# Antibody Fv variants against an Azospirillum RelE/ParE toxin

The target is a type II toxin-antitoxin system RelE/ParE family toxin from Azospirillum.

Target sequence: MPGRVRWTPEAIQTLAGIHDYTMRTWGRQSAASIVSKLRAATRVLREHPRIGRLGQEAGTRELTSIFPFVIVYHVSGEDGWSAGRQDDVEILRIWHGAQEREEPAHEDGEVLAE

Starting Fv, with heavy (HC) and light (LC) chains each numbered sequentially: VH: QVQLQESGPGLVKPSETLSLTCTVSGYTINYIDDWNWIRQPFGKGLEWMGYIFIIVGPEFNPSLKNRVTISRDTSKNQFSLKLSSVTAADTAVYYCARRDDDDDSLYWGQGTTVTVSS VL: DIQMTQSPSSLSASVGDRVTITCRASQDVLKNLNWYQQKPGKAPKLLIYYSKHPDSGVPSRFSGSGSGTDYTFTISSLQPEDIATYFCQQSYFTVTTFGGGTKLEIK

Computed backbone of the complex, before any changes:
Amino acid sequence: MPGRVRWTPEAIQTLAGIHDYTMRTWGRQSAASIVSKLRAATRVLREHPRIGRLGQEAGTRELTSIFPFVIVYHVSGEDGWSAGRQDDVEILRIWHGAQEREEPAHEDGEVLAE
Amino acid sequence: QVQLQESGPGLVKPSETLSLTCTVSGYTINYIDDWNWIRQPFGKGLEWMGYIFIIVGPEFNPSLKNRVTISRDTSKNQFSLKLSSVTAADTAVYYCARRDDDDDSLYWGQGTTVTVSS
Amino acid sequence: DIQMTQSPSSLSASVGDRVTITCRASQDVLKNLNWYQQKPGKAPKLLIYYSKHPDSGVPSRFSGSGSGTDYTFTISSLQPEDIATYFCQQSYFTVTTFGGGTKLEIK
């Protein structure tokens, strides 16, 4: 039976930030589209909780399937977290993979094309 | 556990606005799940009307876009549907539904019949 | 919009028969395909989500499979209480859409 996928308040807030930035830059339809894609990308974690690469923060994993975004999550039983069933997943945050490295965003335009 | 209950007038006159409310218990609407309205004309298929989500403002079925408004009241844990300029073609059973973000599936209220007639 | 073509639109079968219903999406929905049962006068009830996972409490005779654009719902041994209309739903795209339904009757 697949585990559950849940979202922390920080994960929701960072998704909202992505929405707001995309809305200001490329408009409502692009913002709704990227939010939908990021939410959908996490559903694979129900069957494959360990599919993401090991994250920068100890005890976390990362999905990078929706370029350039990074979805940071953890799996119950891997980081001392045991509040849920074995292999339950908690989405911790989502960020733009290049934002904090001072990379000139190629306008997130490749994200917009989605 | 989680229960959704539709309420509102069962009879609406043509050209007026249909107004329904969904009351949610056992779950907060202020979270990652989507809150949907879906209708079913008698003996026919299901038509998704739109949803509201805490981050993205309401999205609507393009075939209904100019007539549909969906709103929420988090203090009452309710969300609502308005469908303007109704005709007999809008006679249907109206359902509210929660889309569980975890399994991406719908969990339905009991439905309420709305008849559009003079 | 994503079109969902569900077939057959109706079918009649005997108790104990294997029943198969199909849905085809006009585009890949990446297994975001759900199956619902709607008994007369009742709201739809989730049976199968994400193409193949039964919801809690769903009898083992109900199953789903498929990927890409082609999905199948199966009742392995039809029971009298399975009289209902069955719907598929894609949930990958923002505008969610349903198949036209399959009305199942027991002969």

All structures and binding changes are computational predictions, and none is confirmed by measurement.

## HC D102Y, LC N32Y

HC D102, in CDR-H3, touches target R4 and hydrogen-bonds with target V5 and R46; LC N32 grazes target R43. With both changed to tyrosine, binding should weaken sharply, and the starting design remains the reference. No reliable complex emerges, but removing an acid beside arginines may be costly.

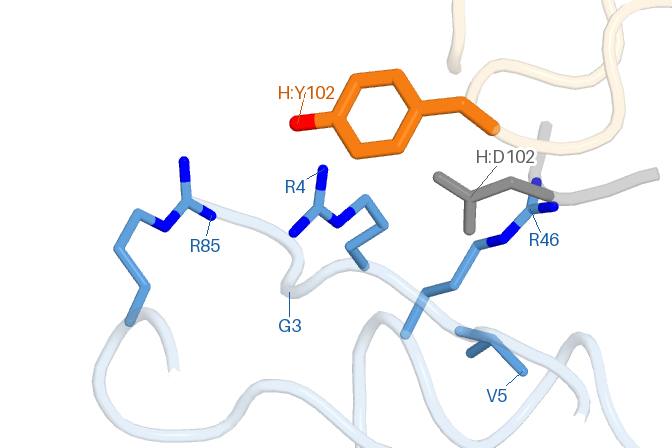
HC D102Y near target R4, V5 and R46, with the old side chain gray, the new one orange and target residues blue. The close-ups each come from a single predicted structure, whose polar contacts are dashed; the discussion ignores those that don't recur across predictions.

## LC F93Y

LC F93, in CDR-L3, has no stable target contact. Predicted engagement falls with tyrosine, and the reference stands. The new ring also stays clear, so local contacts do not explain the result, although HC Y31 and HC I32 lose hydrogen bonds to target W7 and R39.

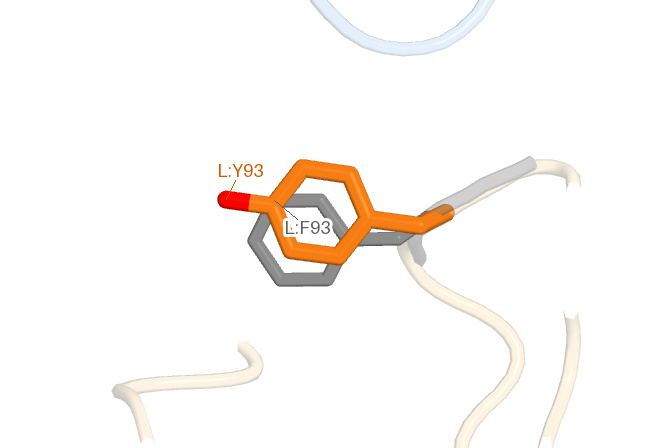
LC F93Y, with the old binder laid onto the new pose and no target residue close enough to draw.

## HC I55N, G57D, D102Q

In CDR-H2, HC I55 rests against target L15, A16 and H19, and HC G57 skims target R28; HC D102 meets target R4, V5 and R46. These changes leave the modelled hold looser and are dropped. The pose moves: HC D57 pairs with target R28, but HC N55 disengages and HC Q102 reaches only target R4. The new salt bridge apparently cannot offset the losses.

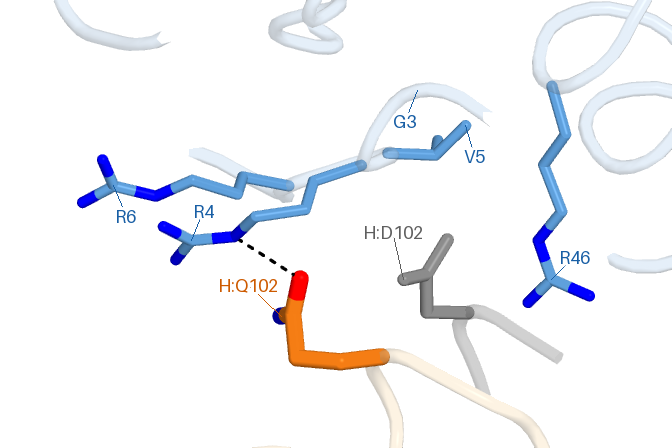
HC D102Q beside target R4, V5 and R46.

## HC N30V, HC I55T, LC H53Y

HC N30 has no steady partner, HC I55 covers target L15, A16 and H19, and LC H53 touches target P2 and hydrogen-bonds to target E47. Predicted binding is impaired, so the reference stays. HC V30 remains uninvolved, HC T55 only brushes the helix, and LC Y53 loses the hydrogen bond. Either loss could contribute.

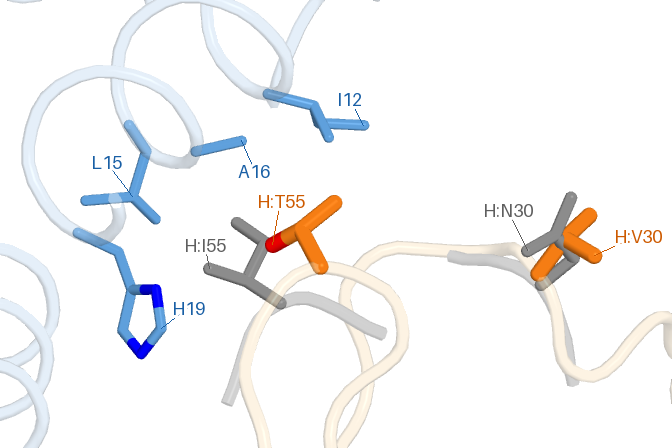
HC I55T and N30V, with target I12, L15, A16 and H19.

## HC D101E, LC N32Y

HC D101 hydrogen-bonds to target W7 and pairs with target R39, while LC N32 grazes target R43. Computed affinity increases, and this mutant becomes the reference. In a shifted pose, HC E101 meets target R6 and the W7 backbone. LC Y32 lies against target R43 and R46 and hydrogen-bonds to the R43 backbone. Both larger side chains plausibly improve reach. The shared tyrosine also points to HC D102Y as the likelier liability in the first mutant.

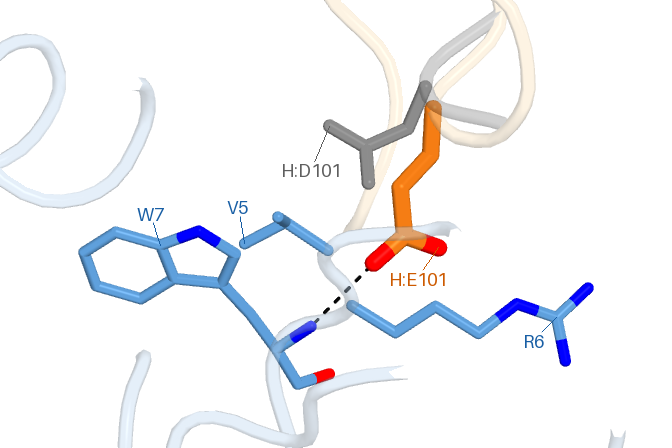
HC D101E near target V5, R6 and W7, with the old binder laid onto the new pose.

## HC I55A, HC V56K, LC T94Y

HC I55 now contacts target I12 and A16, HC V56 meets target H19 and V35, and LC T94 touches target R39. This mutant is predicted to be a far worse binder and is discarded. It has no dependable pose; trimming one hydrophobic side chain and charging its neighbor probably suits this largely nonpolar patch poorly.

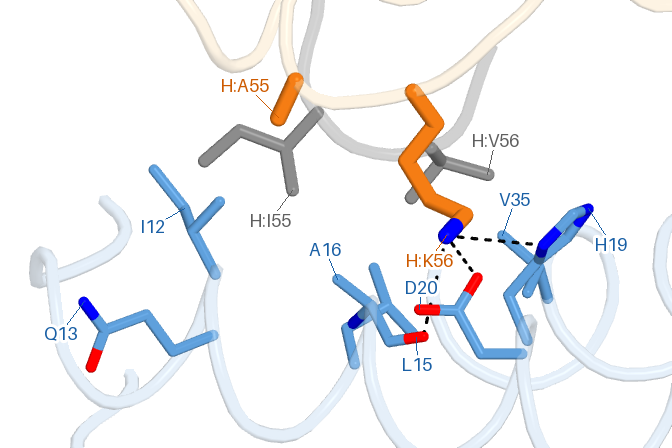
HC V56K and I55A among target I12, A16, H19 and V35.

## HC D104G

HC D104, in CDR-H3, forms salt bridges with target R43 and R46. With glycine here, binding should strengthen, and the change is carried forward. Glycine makes no lasting contact, but HC F53 gains target L15 and V35, and HC E59 hydrogen-bonds to target S36. A more flexible, less crowded acidic loop may let the interface settle.

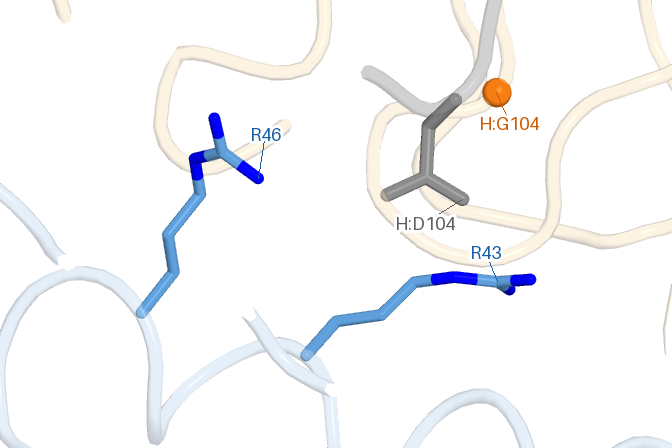
HC D104G beside target R43 and R46.

## HC D34E, LC K31L, LC Y50T

HC D34 pairs with target R39 and LC K31 with target E47; LC Y50 touches target P2, R46 and E47. Predicted engagement is comparable, so the reference is retained. HC E34 keeps its salt bridge, whereas LC L31 and LC T50 give up the polar bonds to target E47. As the pose moves, HC I55 gains target L15 and H19, possibly compensating.

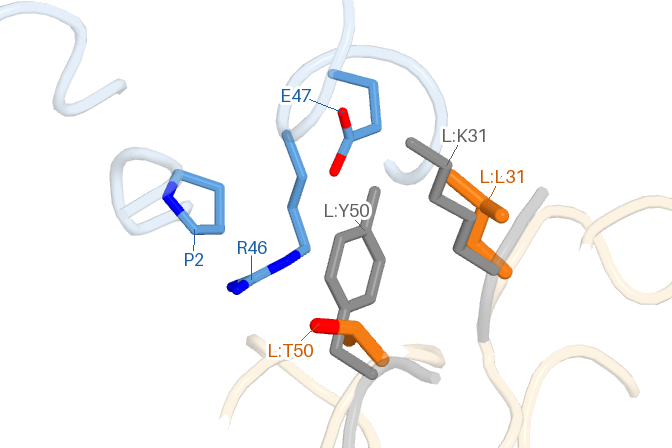
LC Y50T and K31L near target P2, R46 and E47.

## HC I32N, LC Y92N, LC T94S

HC I32 touches target W7 and I12, LC Y92 lies against target R43, and LC T94 hydrogen-bonds to target S36. The changes loosen the predicted hold and are not kept. The pose shifts, and LC S94 preserves its bond, but both asparagines make only glancing contact. Losing the ring beside target R43 is one plausible cost.

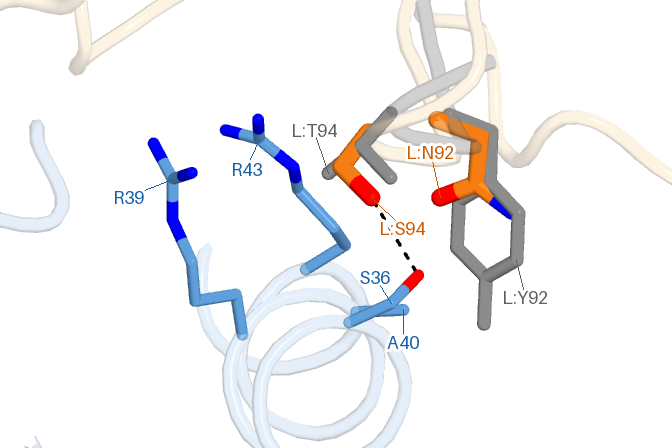
LC T94S and Y92N with target S36, R39, A40 and R43.

## HC I55T, HC G57V, LC T96Y

HC I55 contacts target I12 and A16, HC G57 skims target H19, and LC T96 has no stable partner. Modelled binding improves, making this the reference. In an altered pose, HC T55 keeps target I12, HC V57 settles against target H19, and LC Y96 approaches target R43. Valine may supply nonpolar surface that glycine lacks, though no change is isolated.

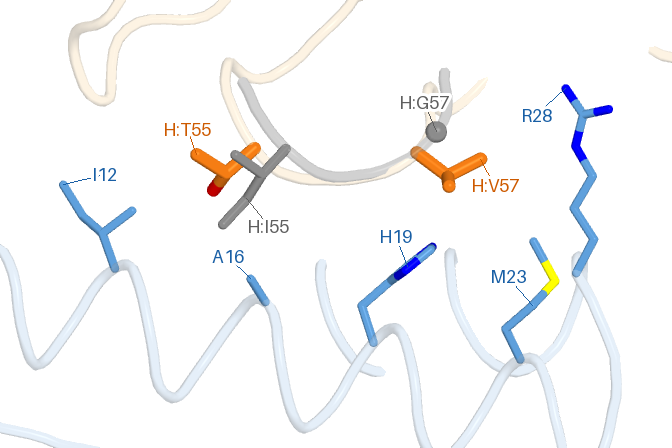
HC I55T and G57V facing target I12, A16 and H19.

## HC I32N, D34E, F53L

HC I32 contacts target W7, I12 and R39, HC D34 pairs with target R39, and HC F53 touches target L15 and R39. Predicted affinity rises, and all three changes are adopted. HC N32 meets target R6 and hydrogen-bonds to the W7 backbone, HC E34 bridges target R39 and R43, and HC L53 retains target R39. Since HC I32N and D34E appeared earlier without a gain, the benefit probably depends on context.

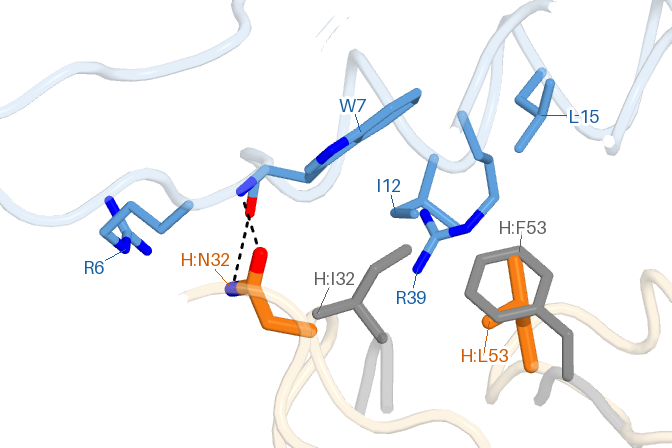
HC I32N and F53L near target R6, W7, L15 and R39.

## HC Y31W, HC T55D, LC Y96F

HC Y31 rests on target P9 and I12, HC T55 touches target I12, and LC Y96 hydrogen-bonds to target R43. The mutant is expected to bind far worse and is set aside. The pose moves, HC W31 only grazes target I12, and the other new residues disengage. Aspartate likely suits the nonpolar patch poorly, and phenylalanine lacks the bonding hydroxyl.

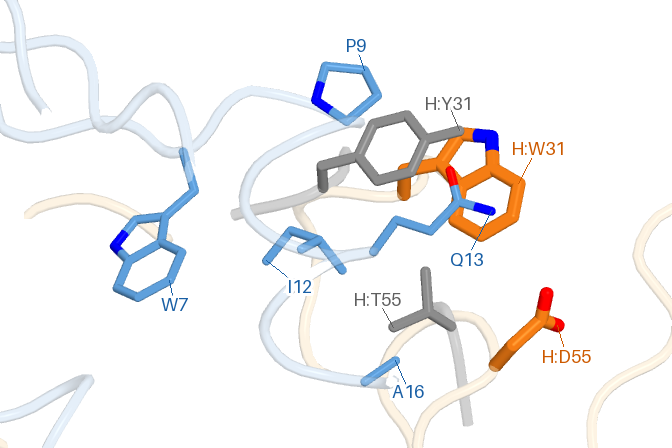
HC Y31W and T55D with target P9, I12 and A16.

## HC Y31G, D102R

HC Y31 covers target P9 and I12, while HC D102 meets target R4 and V5 and now forms a salt bridge with target R46. With these changes, binding should weaken greatly; the reference stands. No credible pose results. Glycine removes the ring, and arginine probably repels the nearby target arginines.

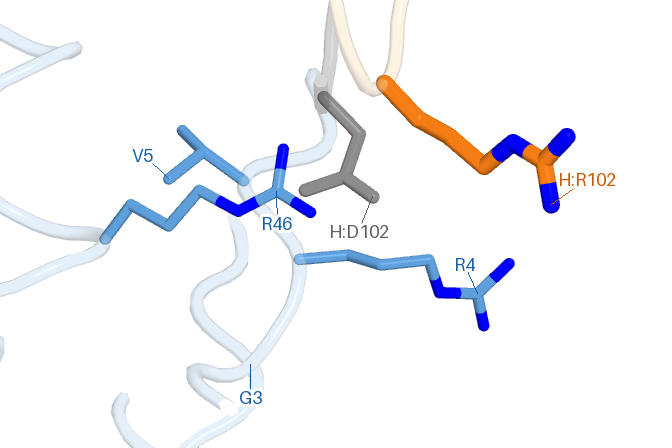
HC D102R beside target R4, V5 and R46.

## HC L53D, LC Y92L

HC L53 touches target R39, and LC Y92 lies against target A40 and R43. Predicted engagement drops steeply, and neither change is kept. The complex cannot be modelled reliably. Despite the neighboring arginine, HC position 53 may need nonpolar bulk, and leucine may poorly replace the ring.

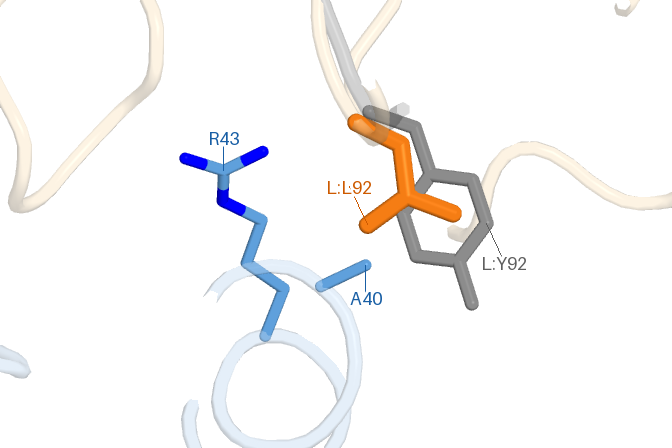
LC Y92L near target A40 and R43, laid onto the earlier design's pose.

## HC E34V, HC D103Y, LC S91D

HC E34 pairs with target R39 and R43; HC D103 and LC S91 just reach target R46 and R43, respectively. The modelled hold becomes far looser, so the reference stays. The pose is uncertain, but valine cannot form the salt bridges, a likely cost.

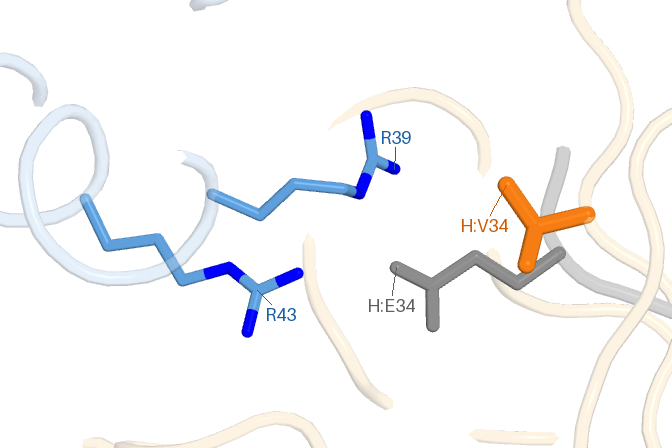
HC E34V near target R39 and R43, laid onto the earlier design's pose.

## HC N32I, F60L

HC N32 contacts target R6 and the W7 backbone, and HC F60 lies against target R28. Computed binding is impaired, and the mutant is dropped. HC I32 regains target I12 and R39 but lacks the bond to target W7, while HC L60 scarcely reaches target R28. Either the amide or the ring may be missed.

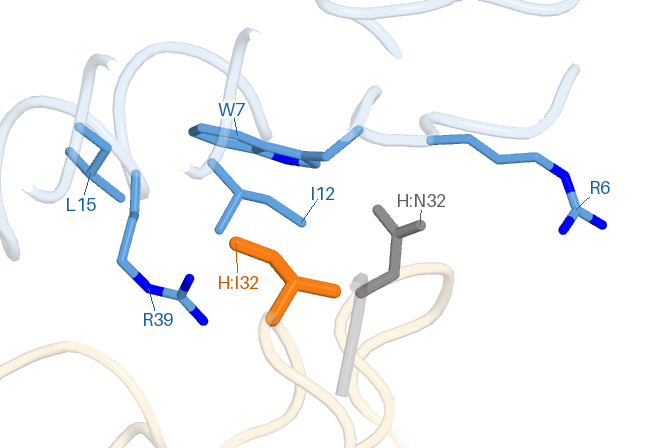
HC N32I among target R6, W7, I12 and R39.

## HC F60K, LC L30P, LC S91K

HC F60 touches target R28, LC L30 meets target V44, and LC S91 grazes target R43. Predicted affinity decreases markedly, leaving the reference in place. No trustworthy pose is found. Both lysines would sit near arginines, and proline may distort CDR-L1.

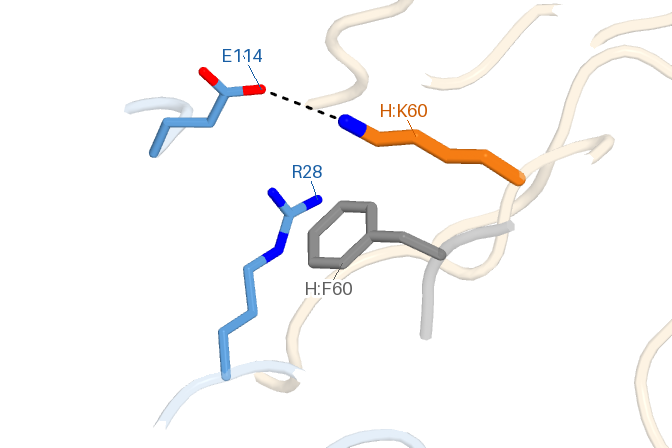
HC F60K with target R28 and E114.

## HC Y31H, Y51W, D102Y

HC Y31 contacts target P9 and I12, HC Y51 skims target V35 and R39, and HC D102 pairs with target R46. This mutant is a worse predicted binder and is not adopted. HC H31 adds a hydrogen bond to the target W7 backbone, HC W51 meets target V35, and HC Y102 lies along target R4 to R6. Losing the salt bridge to target R46 may outweigh these gains.

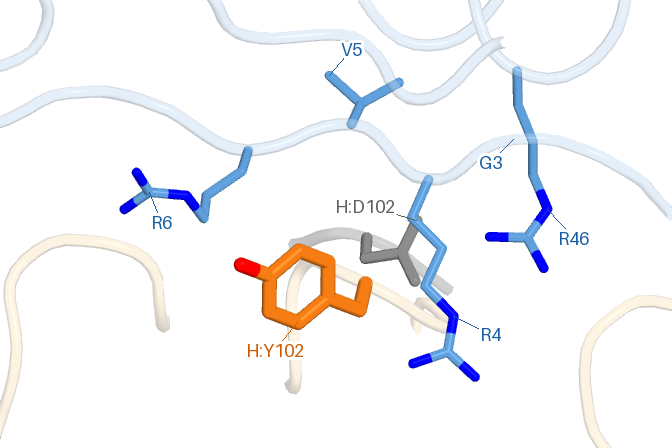
HC D102Y along target R4, V5, R6 and R46.

## Final design and target preferences

The best design carries HC I32N, D34E, F53L, I55T, G57V, D101E and D104G, with LC N32Y and T96Y. Its modelled interface is confident, and it is predicted to bind far better than the start.

Final sequence: VH: QVQLQESGPGLVKPSETLSLTCTVSGYTINYNDEWNWIRQPFGKGLEWMGYILITVVPEFNPSLKNRVTISRDTSKNQFSLKLSSVTAADTAVYYCARRDEDDGSLYWGQGTTVTVSS VL: DIQMTQSPSSLSASVGDRVTITCRASQDVLKYLNWYQQKPGKAPKLLIYYSKHPDSGVPSRFSGSGSGTDYTFTISSLQPEDIATYFCQQSYFTVYTFGGGTKLEIK

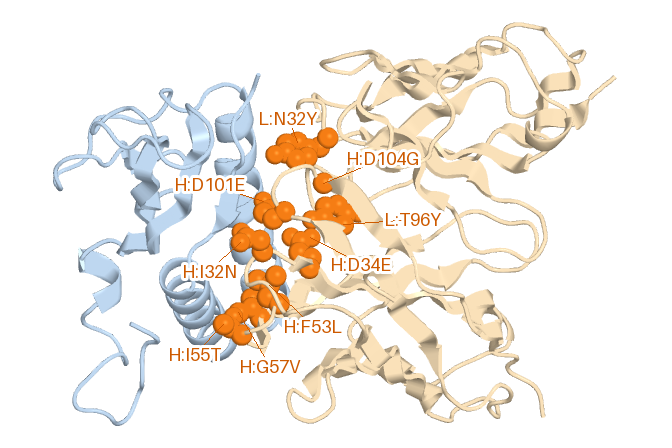
The final complex, with the target pale blue, the binder pale orange and side chains that differ from the start as orange spheres.

The predictions favor well-placed acids against the target's arginines: glutamates at HC 34 and 101 for target R39 and R43, and aspartate at HC 102 for target R46. Every mutant replacing HC D102 fares worse, though always alongside other changes. More acid is not always better, since glycine outperforms aspartate at HC 104.

They also favor tyrosines at LC 32, 92 and 96 around target R43, tyrosine at HC 31 against target P9 and I12, and phenylalanine at HC 60 beside target R28. In the final context, asparagine at HC 32 suits the target W7 backbone, while compact, uncharged residues at HC 53, 55 and 57 meet target R39, I12, A16, H19 and V35.

Although combined changes limit attribution, the predictions argue against positive charges near the target's arginines, new charges along HC 53 to 57, and loss of the contacting aromatic rings at HC 31, HC 60 and LC 92.